A binder at this site on a phage protein has to satisfy mixed chemistry. An exposed strand edge offers backbone hydrogen bonds, while the neighbouring loops and a short helix place nonpolar side chains right beside aspartates and asparagines. Covering the nonpolar surface risks stripping water from polar groups that then need new partners.

Target sequence: MGVLFKKDTITIYNKYYSTKDDIDKYQRTVIKGVNWQGKKHATVSDKGLLLADSTLIFIDKLDNYISPKKFAKLSDPERPNYFTFTQGDKIVKGEVYFEITGVKPYRVADLEQNFDDVIDVKSVSIMDTHMEVEGV

Starting 65-residue minibinder: DLLEKLLKAMRKLRERIVIPANGNYANFYRPTVRNVMKDSGVSDEESEKIREEAVKRIEEEEAQQ

Predicted complex (target, then binder):
Amino acid sequence: MGVLFKKDTITIYNKYYSTKDDIDKYQRTVIKGVNWQGKKHATVSDKGLLLADSTLIFIDKLDNYISPKKFAKLSDPERPNYFTFTQGDKIVKGEVYFEITGVKPYRVADLEQNFDDVIDVKSVSIMDTHMEVEGV
Amino acid sequence: DLLEKLLKAMRKLRERIVIPANGNYANFYRPTVRNVMKDSGVSDEESEKIREEAVKRIEEEEAQQ
């Protein structure tokens, strides 16, 4: 067990369905005091060695975290006060104020073009005192 | 005592999550209020009054910088 440093900041974009607008939207939350660990790993395939990056993020539990199911049921006024981690969400390393509106130049693709450390959430593990988020 | 405990928790949370510019301070802190008050024995009405005072104090701190 190594020393865990919590000096990083992340910005999470939680994807949700807007019933009012009948479209997927994103809510942005900036979380300070996390640990961002980049990992390199290789996967062997029929075409040879493939290199892929993955990321593991360690986050102390926060009162405003709720489960993906509960997040999906939030009303529009409540949603800005919570965050979650679900497949389809994006995380960017750093304190980022880019809003995803779905209209150029503020689409998801534009986020990925303008920031280097953008990952897709793959999984979350909820532990007793912290959360471990994995993304690629 | 409860008010000061709650203020300490709110100040700590403020260091961890950036409150949205259009966010609602009262709603943002409701989960923290619940956690601080859950074993306190106070009524829901008393808990709401404490939350309102705490939010007011936090907003005043933000305004003073």

Every structure and binding effect described here is computed, not measured. Each candidate is built on the best design so far, called the template, and compared with it.

## Candidate 1: L13M

Binder L13, in the first helix, only grazes target L62 and N64. For binding to the target, L13M is predicted to be beneficial, and it enters the template. M13 rests against target L62 and D63, and binder T32 also gains packing against that aspartate. The longer, flexible methionine probably reaches surface that leucine cannot.

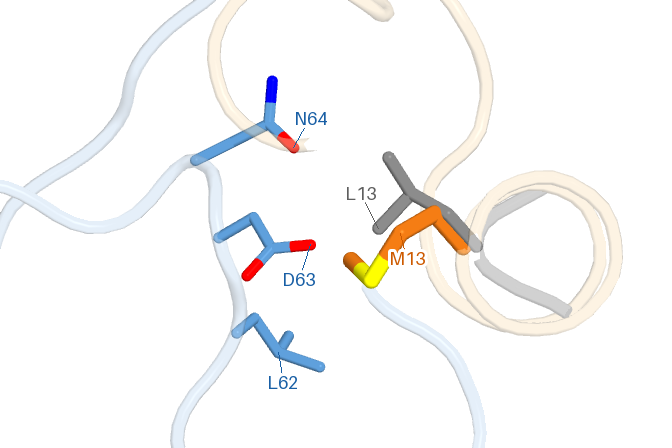
L13M beside target L62, D63 and N64, with the old side chain gray, the new one orange and target residues blue. Dashes in these pictures mark polar contacts in a single prediction; the description keeps to bonds found in a majority of the models.

## Candidate 2: V18T+N27Q

Binder loop residue V18 pairs its backbone with target V30 and packs against it, while N27, in the second helix, brushes target N81. The modelled interface after V18T+N27Q is plausibly far less stable, so the template stands. T18 keeps the hydrogen bond but loses the packing, and Q27 skims target P77, E78 and N81. Trading a methyl for a hydroxyl may be the cost, though neither substitution is tested alone.

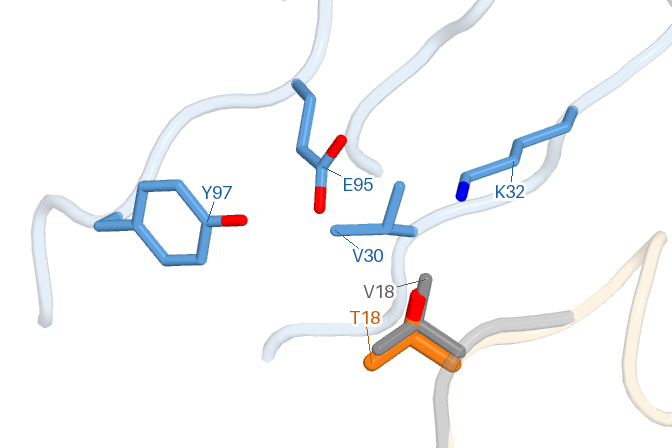
V18T with target V30, K32, E95 and Y97.

## Candidate 3: R16K+V18A

Binder R16 hydrogen-bonds to the backbone of target K32 and G33, lies against both and L62, and forms a salt bridge with D60. Binder V18 covers target V30. Carrying R16K+V18A, the binder is predicted to underperform the template badly. K16 retains the backbone pairing, salt bridge and L62 contact, and A18 still touches V30. The additional hydrogen bonds to K32 and G33 vanish, along with the packing there, suggesting that lysine cannot replace the guanidinium group, although the smaller alanine may contribute.

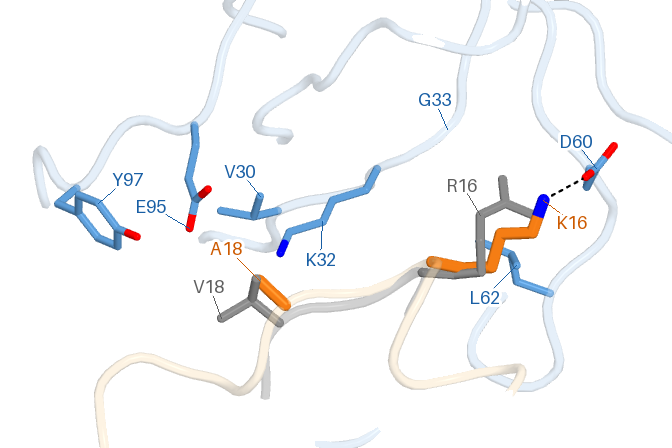
R16K+V18A near target V30, K32, G33, D60 and L62.

## Candidate 4: I17M+N27Q

Binder I17 sits in the loop against target L62, N64 and F83, while N27 hardly reaches target N81. Engineered into the template, I17M+N27Q tightens predicted binding, and both are carried forward. M17 gives up L62, keeps N64 and F83, and adds target T29 and I31, while Q27 stays peripheral. Binder M13 shifts from target D63 to N64, and binder N22 leaves target P80. Methionine's reach toward the strand is a plausible explanation, but the two effects cannot be separated.

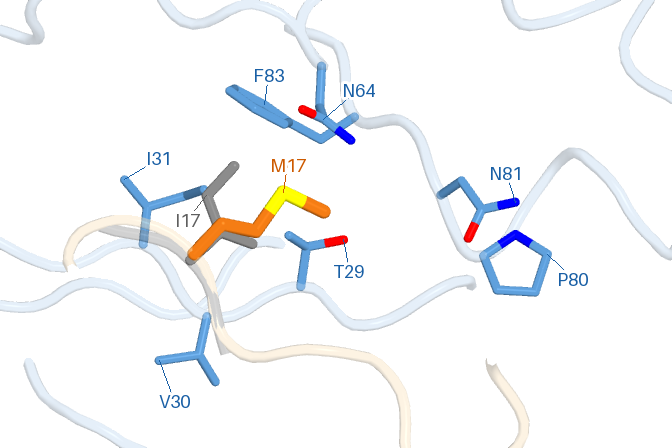
I17M among target T29, I31, N64 and F83.

## Candidate 5: F28H

Binder F28, in the second helix, hydrogen-bonds through its backbone to target N64. The computed result for F28H is a large loss of binding relative to the template. H28 keeps that bond, but binder R16 loses its salt bridge to target D60 and packing on G33, and binder M17 loses target T29. The phenyl ring may therefore help position other interface residues.

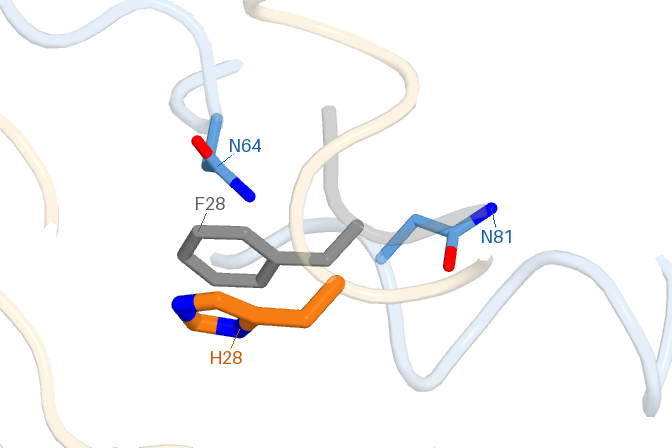
F28H beside target N64 and N81.

## Candidate 6: M17E

Binder M17 nestles among target T29, I31, N64 and F83. For predicted binding, M17E is severely detrimental. No reliable bound arrangement emerges, plausibly because a carboxylate is costly to bury against isoleucine and phenylalanine.

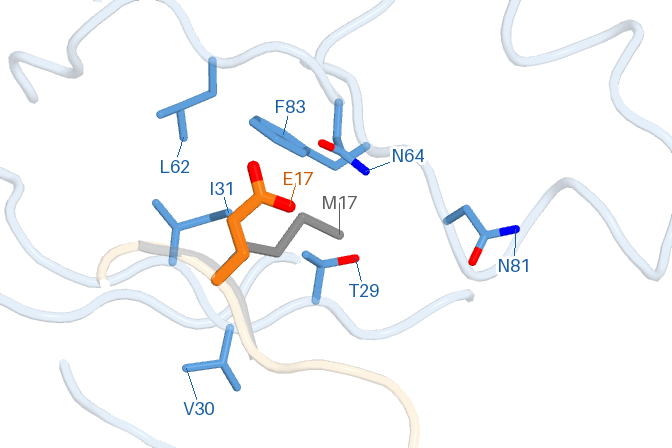
M17E laid onto the earlier design's pose, near target T29, I31, N64 and F83.

## Candidate 7: P20Y

Binder loop residue P20 leans on target P80. After P20Y, the interface is expected to be much less stable. Y20 instead contacts target R28 and V30, hydrogen-bonding to the arginine. Meanwhile binder M17 loses target T29 and I31, binder M13 loses target N64, and binder R16 approaches the like charge of target K6. The new contacts seem to come at the price of the wider fit.

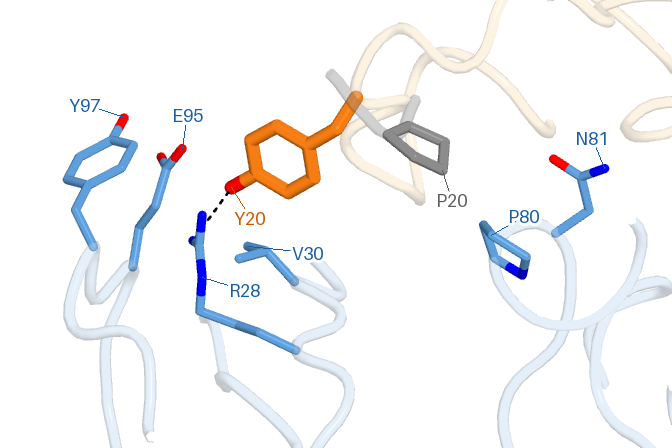
P20Y with target R28, V30 and P80.

## Candidate 8: Q27E

Binder Q27 makes glancing contact with target P77 and N81. The binder carrying Q27E outperforms the template in predicted binding and replaces it. E27 merely brushes N81, so direct contacts do not explain the gain.

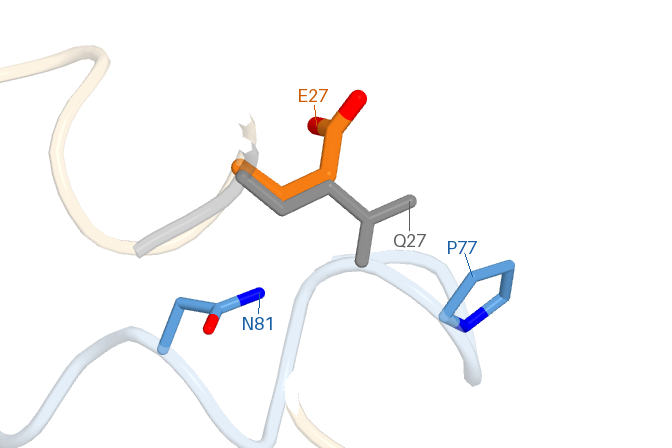
Q27E near target P77 and N81.

## Candidate 9: M13F+N35Q

Binder M13 lies against target L62 and N64, and binder N35 hydrogen-bonds to target D63. Introducing M13F+N35Q sharply loosens predicted binding, leaving no trustworthy placement. A rigid ring may fit poorly, or the longer amide may overshoot D63, and either could account for the loss.

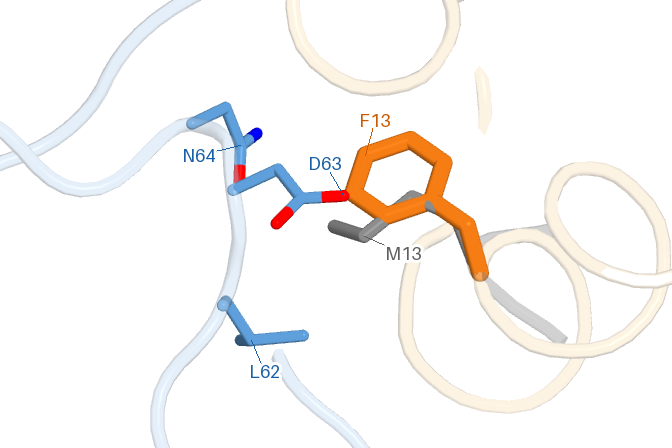
M13F beside target L62, D63 and N64.

## Candidate 10: F28N+P31E

Binder F28 bonds through its backbone to target N64, and binder P31 fits against target D63, N64 and Y82. For F28N+P31E, the prediction is a heavy loss of binding relative to the template. The complex cannot be modelled with confidence. Both substitutions remove nonpolar surface, and glutamate may also repel D63.

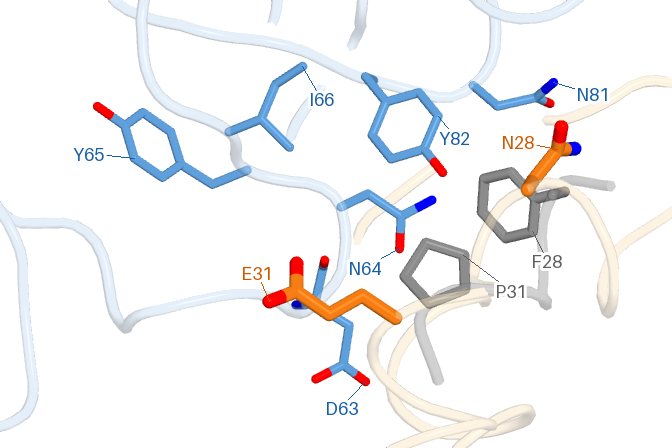
F28N+P31E overlaid on the earlier design's pose, with target D63, N64, N81 and Y82.

## Candidate 11: T32E

Binder T32, in the second helix, both hydrogen-bonds to target D63 and packs against it. T32E is computed to be strongly detrimental to binding, with no dependable docking geometry. It replaces a hydrogen-bond donor with a negative charge facing an aspartate, which is the likely problem.

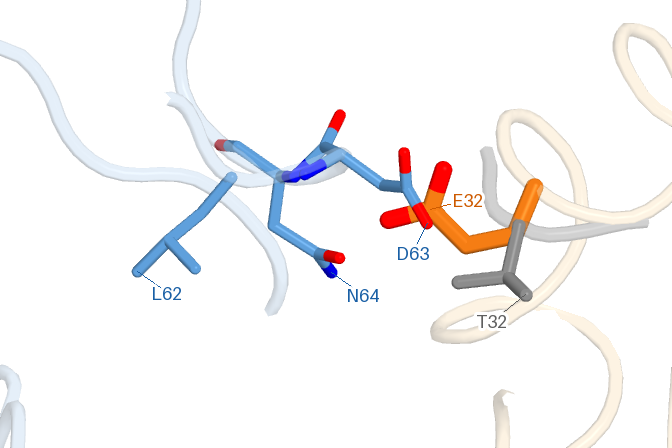
T32E placed on the earlier design's pose, beside target L62, D63 and N64.

## Candidate 12: E15W+M17W

Binder E15 scarcely meets target K32, whereas M17 now contacts target T29, I31, N64, N81 and F83. The modelled interface after E15W+M17W is plausibly far less stable. Yet W15 settles on target G33, and W17 keeps all of methionine's partners while adding target Y82. The contacts do not explain the loss, though either bulky ring might introduce strain.

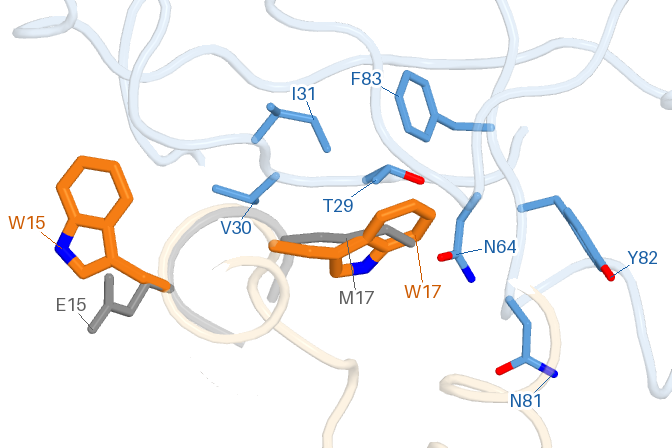
E15W+M17W with target T29, I31, N64, Y82 and F83.

## Candidate 13: T32H

The template still has T32 hydrogen-bonded to target D63. With T32H, the binder falls far short of the template in predicted binding, and its position is uncertain. Histidine can donate a hydrogen bond, but its ring probably cannot reproduce the geometry of threonine's small hydroxyl.

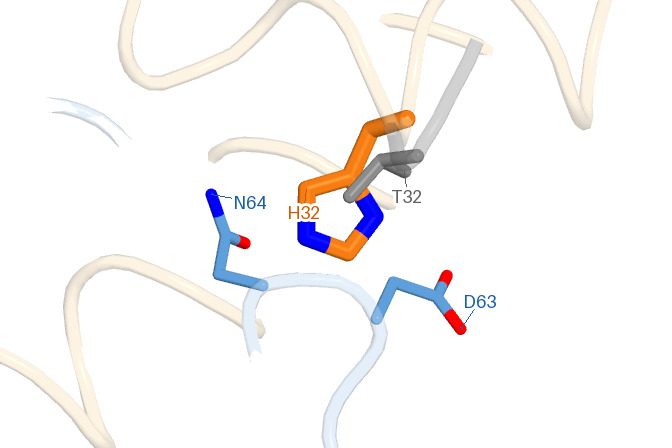
T32H near target D63 and N64.

## Candidate 14: T32Y

Here tyrosine replaces the binder threonine facing target D63. Engineered into the template, T32Y greatly loosens predicted binding and yields no convincing complex. Its hydroxyl sits much farther from the backbone. Glutamate, histidine and tyrosine are all larger than threonine, so limited room could explain all three results.

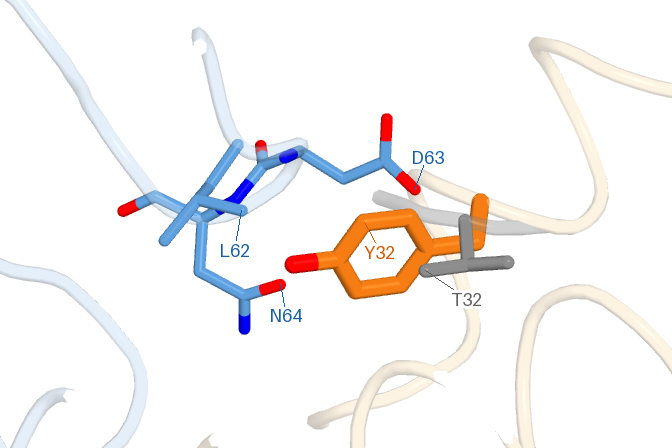
T32Y superimposed on the earlier design's pose, with target L62, D63 and N64.

## Candidate 15: E27K

Binder E27 lies at the rim, just touching target N81. The computed result for E27K is a loss of binding relative to the template, though milder than the preceding losses. K27 only skims target P77 and N81. Since glutamate beats both glutamine and lysine with so little contact, longer-range electrostatics may be responsible.

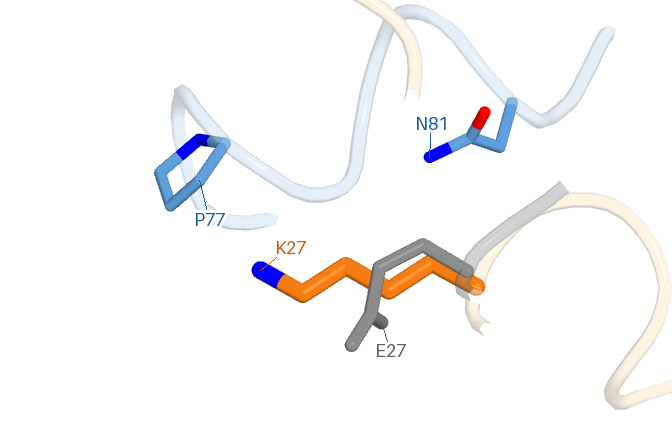
E27K beside target P77 and N81.

## Candidate 16: R16G+N35W

Binder R16 engages target K32, G33, D60 and L62, while binder N35 hydrogen-bonds to target D63. For binding, R16G+N35W is predicted to be highly detrimental, and no clear binding mode remains. Glycine removes arginine's side-chain interactions and tends to weaken helices, while tryptophan may crowd D63. Their shares of the loss are unknown.

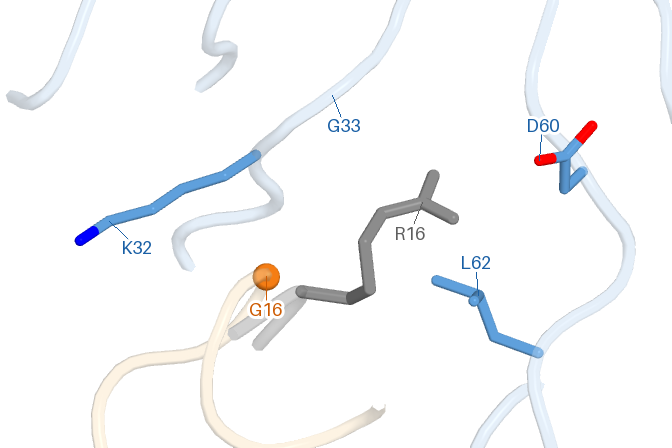
R16G laid onto the earlier design's pose, near target K32, G33, D60 and L62.

## Candidate 17: V18N+F28R

Binder V18 pairs with and covers target V30, and the backbone of binder F28 bonds to target N64. After V18N+F28R, the interface is predicted to be far less stable, and its geometry is unresolved. Losing hydrophobic side chains is a plausible cause, consistent with earlier changes at these positions, but neither substitution is isolated.

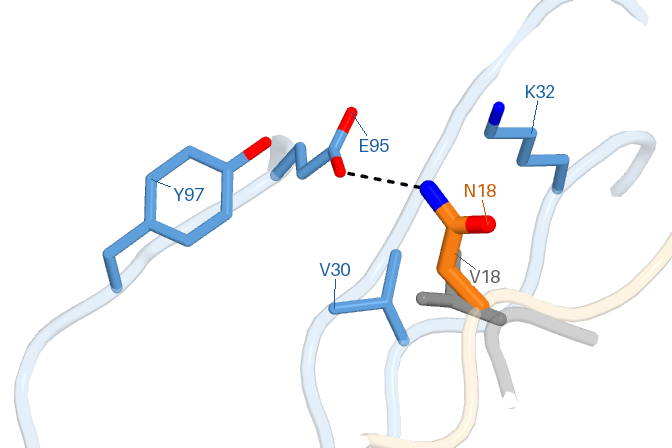
V18N with target V30, K32, E95 and Y97.

## What the predictions favor

The best design is candidate 8, carrying L13M+I17M+N27E relative to the start, with position 27 passing through glutamine. It is predicted to bind far better than the starting design, and its interface is modelled with confidence.

Final sequence: DLLEKLLKAMRKMRERMVIPANGNYAEFYRPTVRNVMKDSGVSDEESEKIREEAVKRIEEEEAQQ

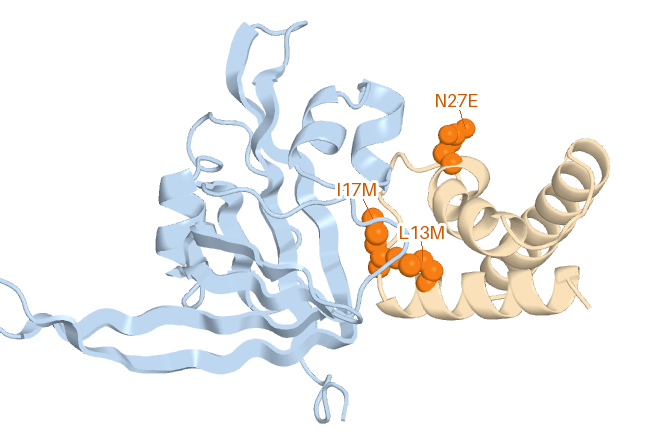
The final complex, with the target pale blue, the binder pale orange and side chains that differ from the start as orange spheres.

Along the target strand, the predictions favor backbone pairing from binder positions 16 and 18 to target K32 and V30. Arginine at 16 adds further hydrogen bonds and a salt bridge to target D60, and valine at 18 adds nonpolar packing, though both preferences rest on paired substitutions. Flexible methionines suit positions 13 and 17, the first against target L62 and N64, the second reaching target T29, I31 and F83.

Around target D63, the favored binder residues are compact: P31 for packing, and T32 and N35 as hydrogen-bond donors, with the clearest evidence for T32. Binder P20 and F28 appear to support the overall fit, and glutamate is preferred at peripheral position 27.

The predictions argue against a negative charge at binder position 17, larger side chains at 32, tyrosine at 20, polar replacements at 28 and lysine at 27. Large aromatics at 13, 15, 17 and 35 are also suspect, although each appears only in a double substitution.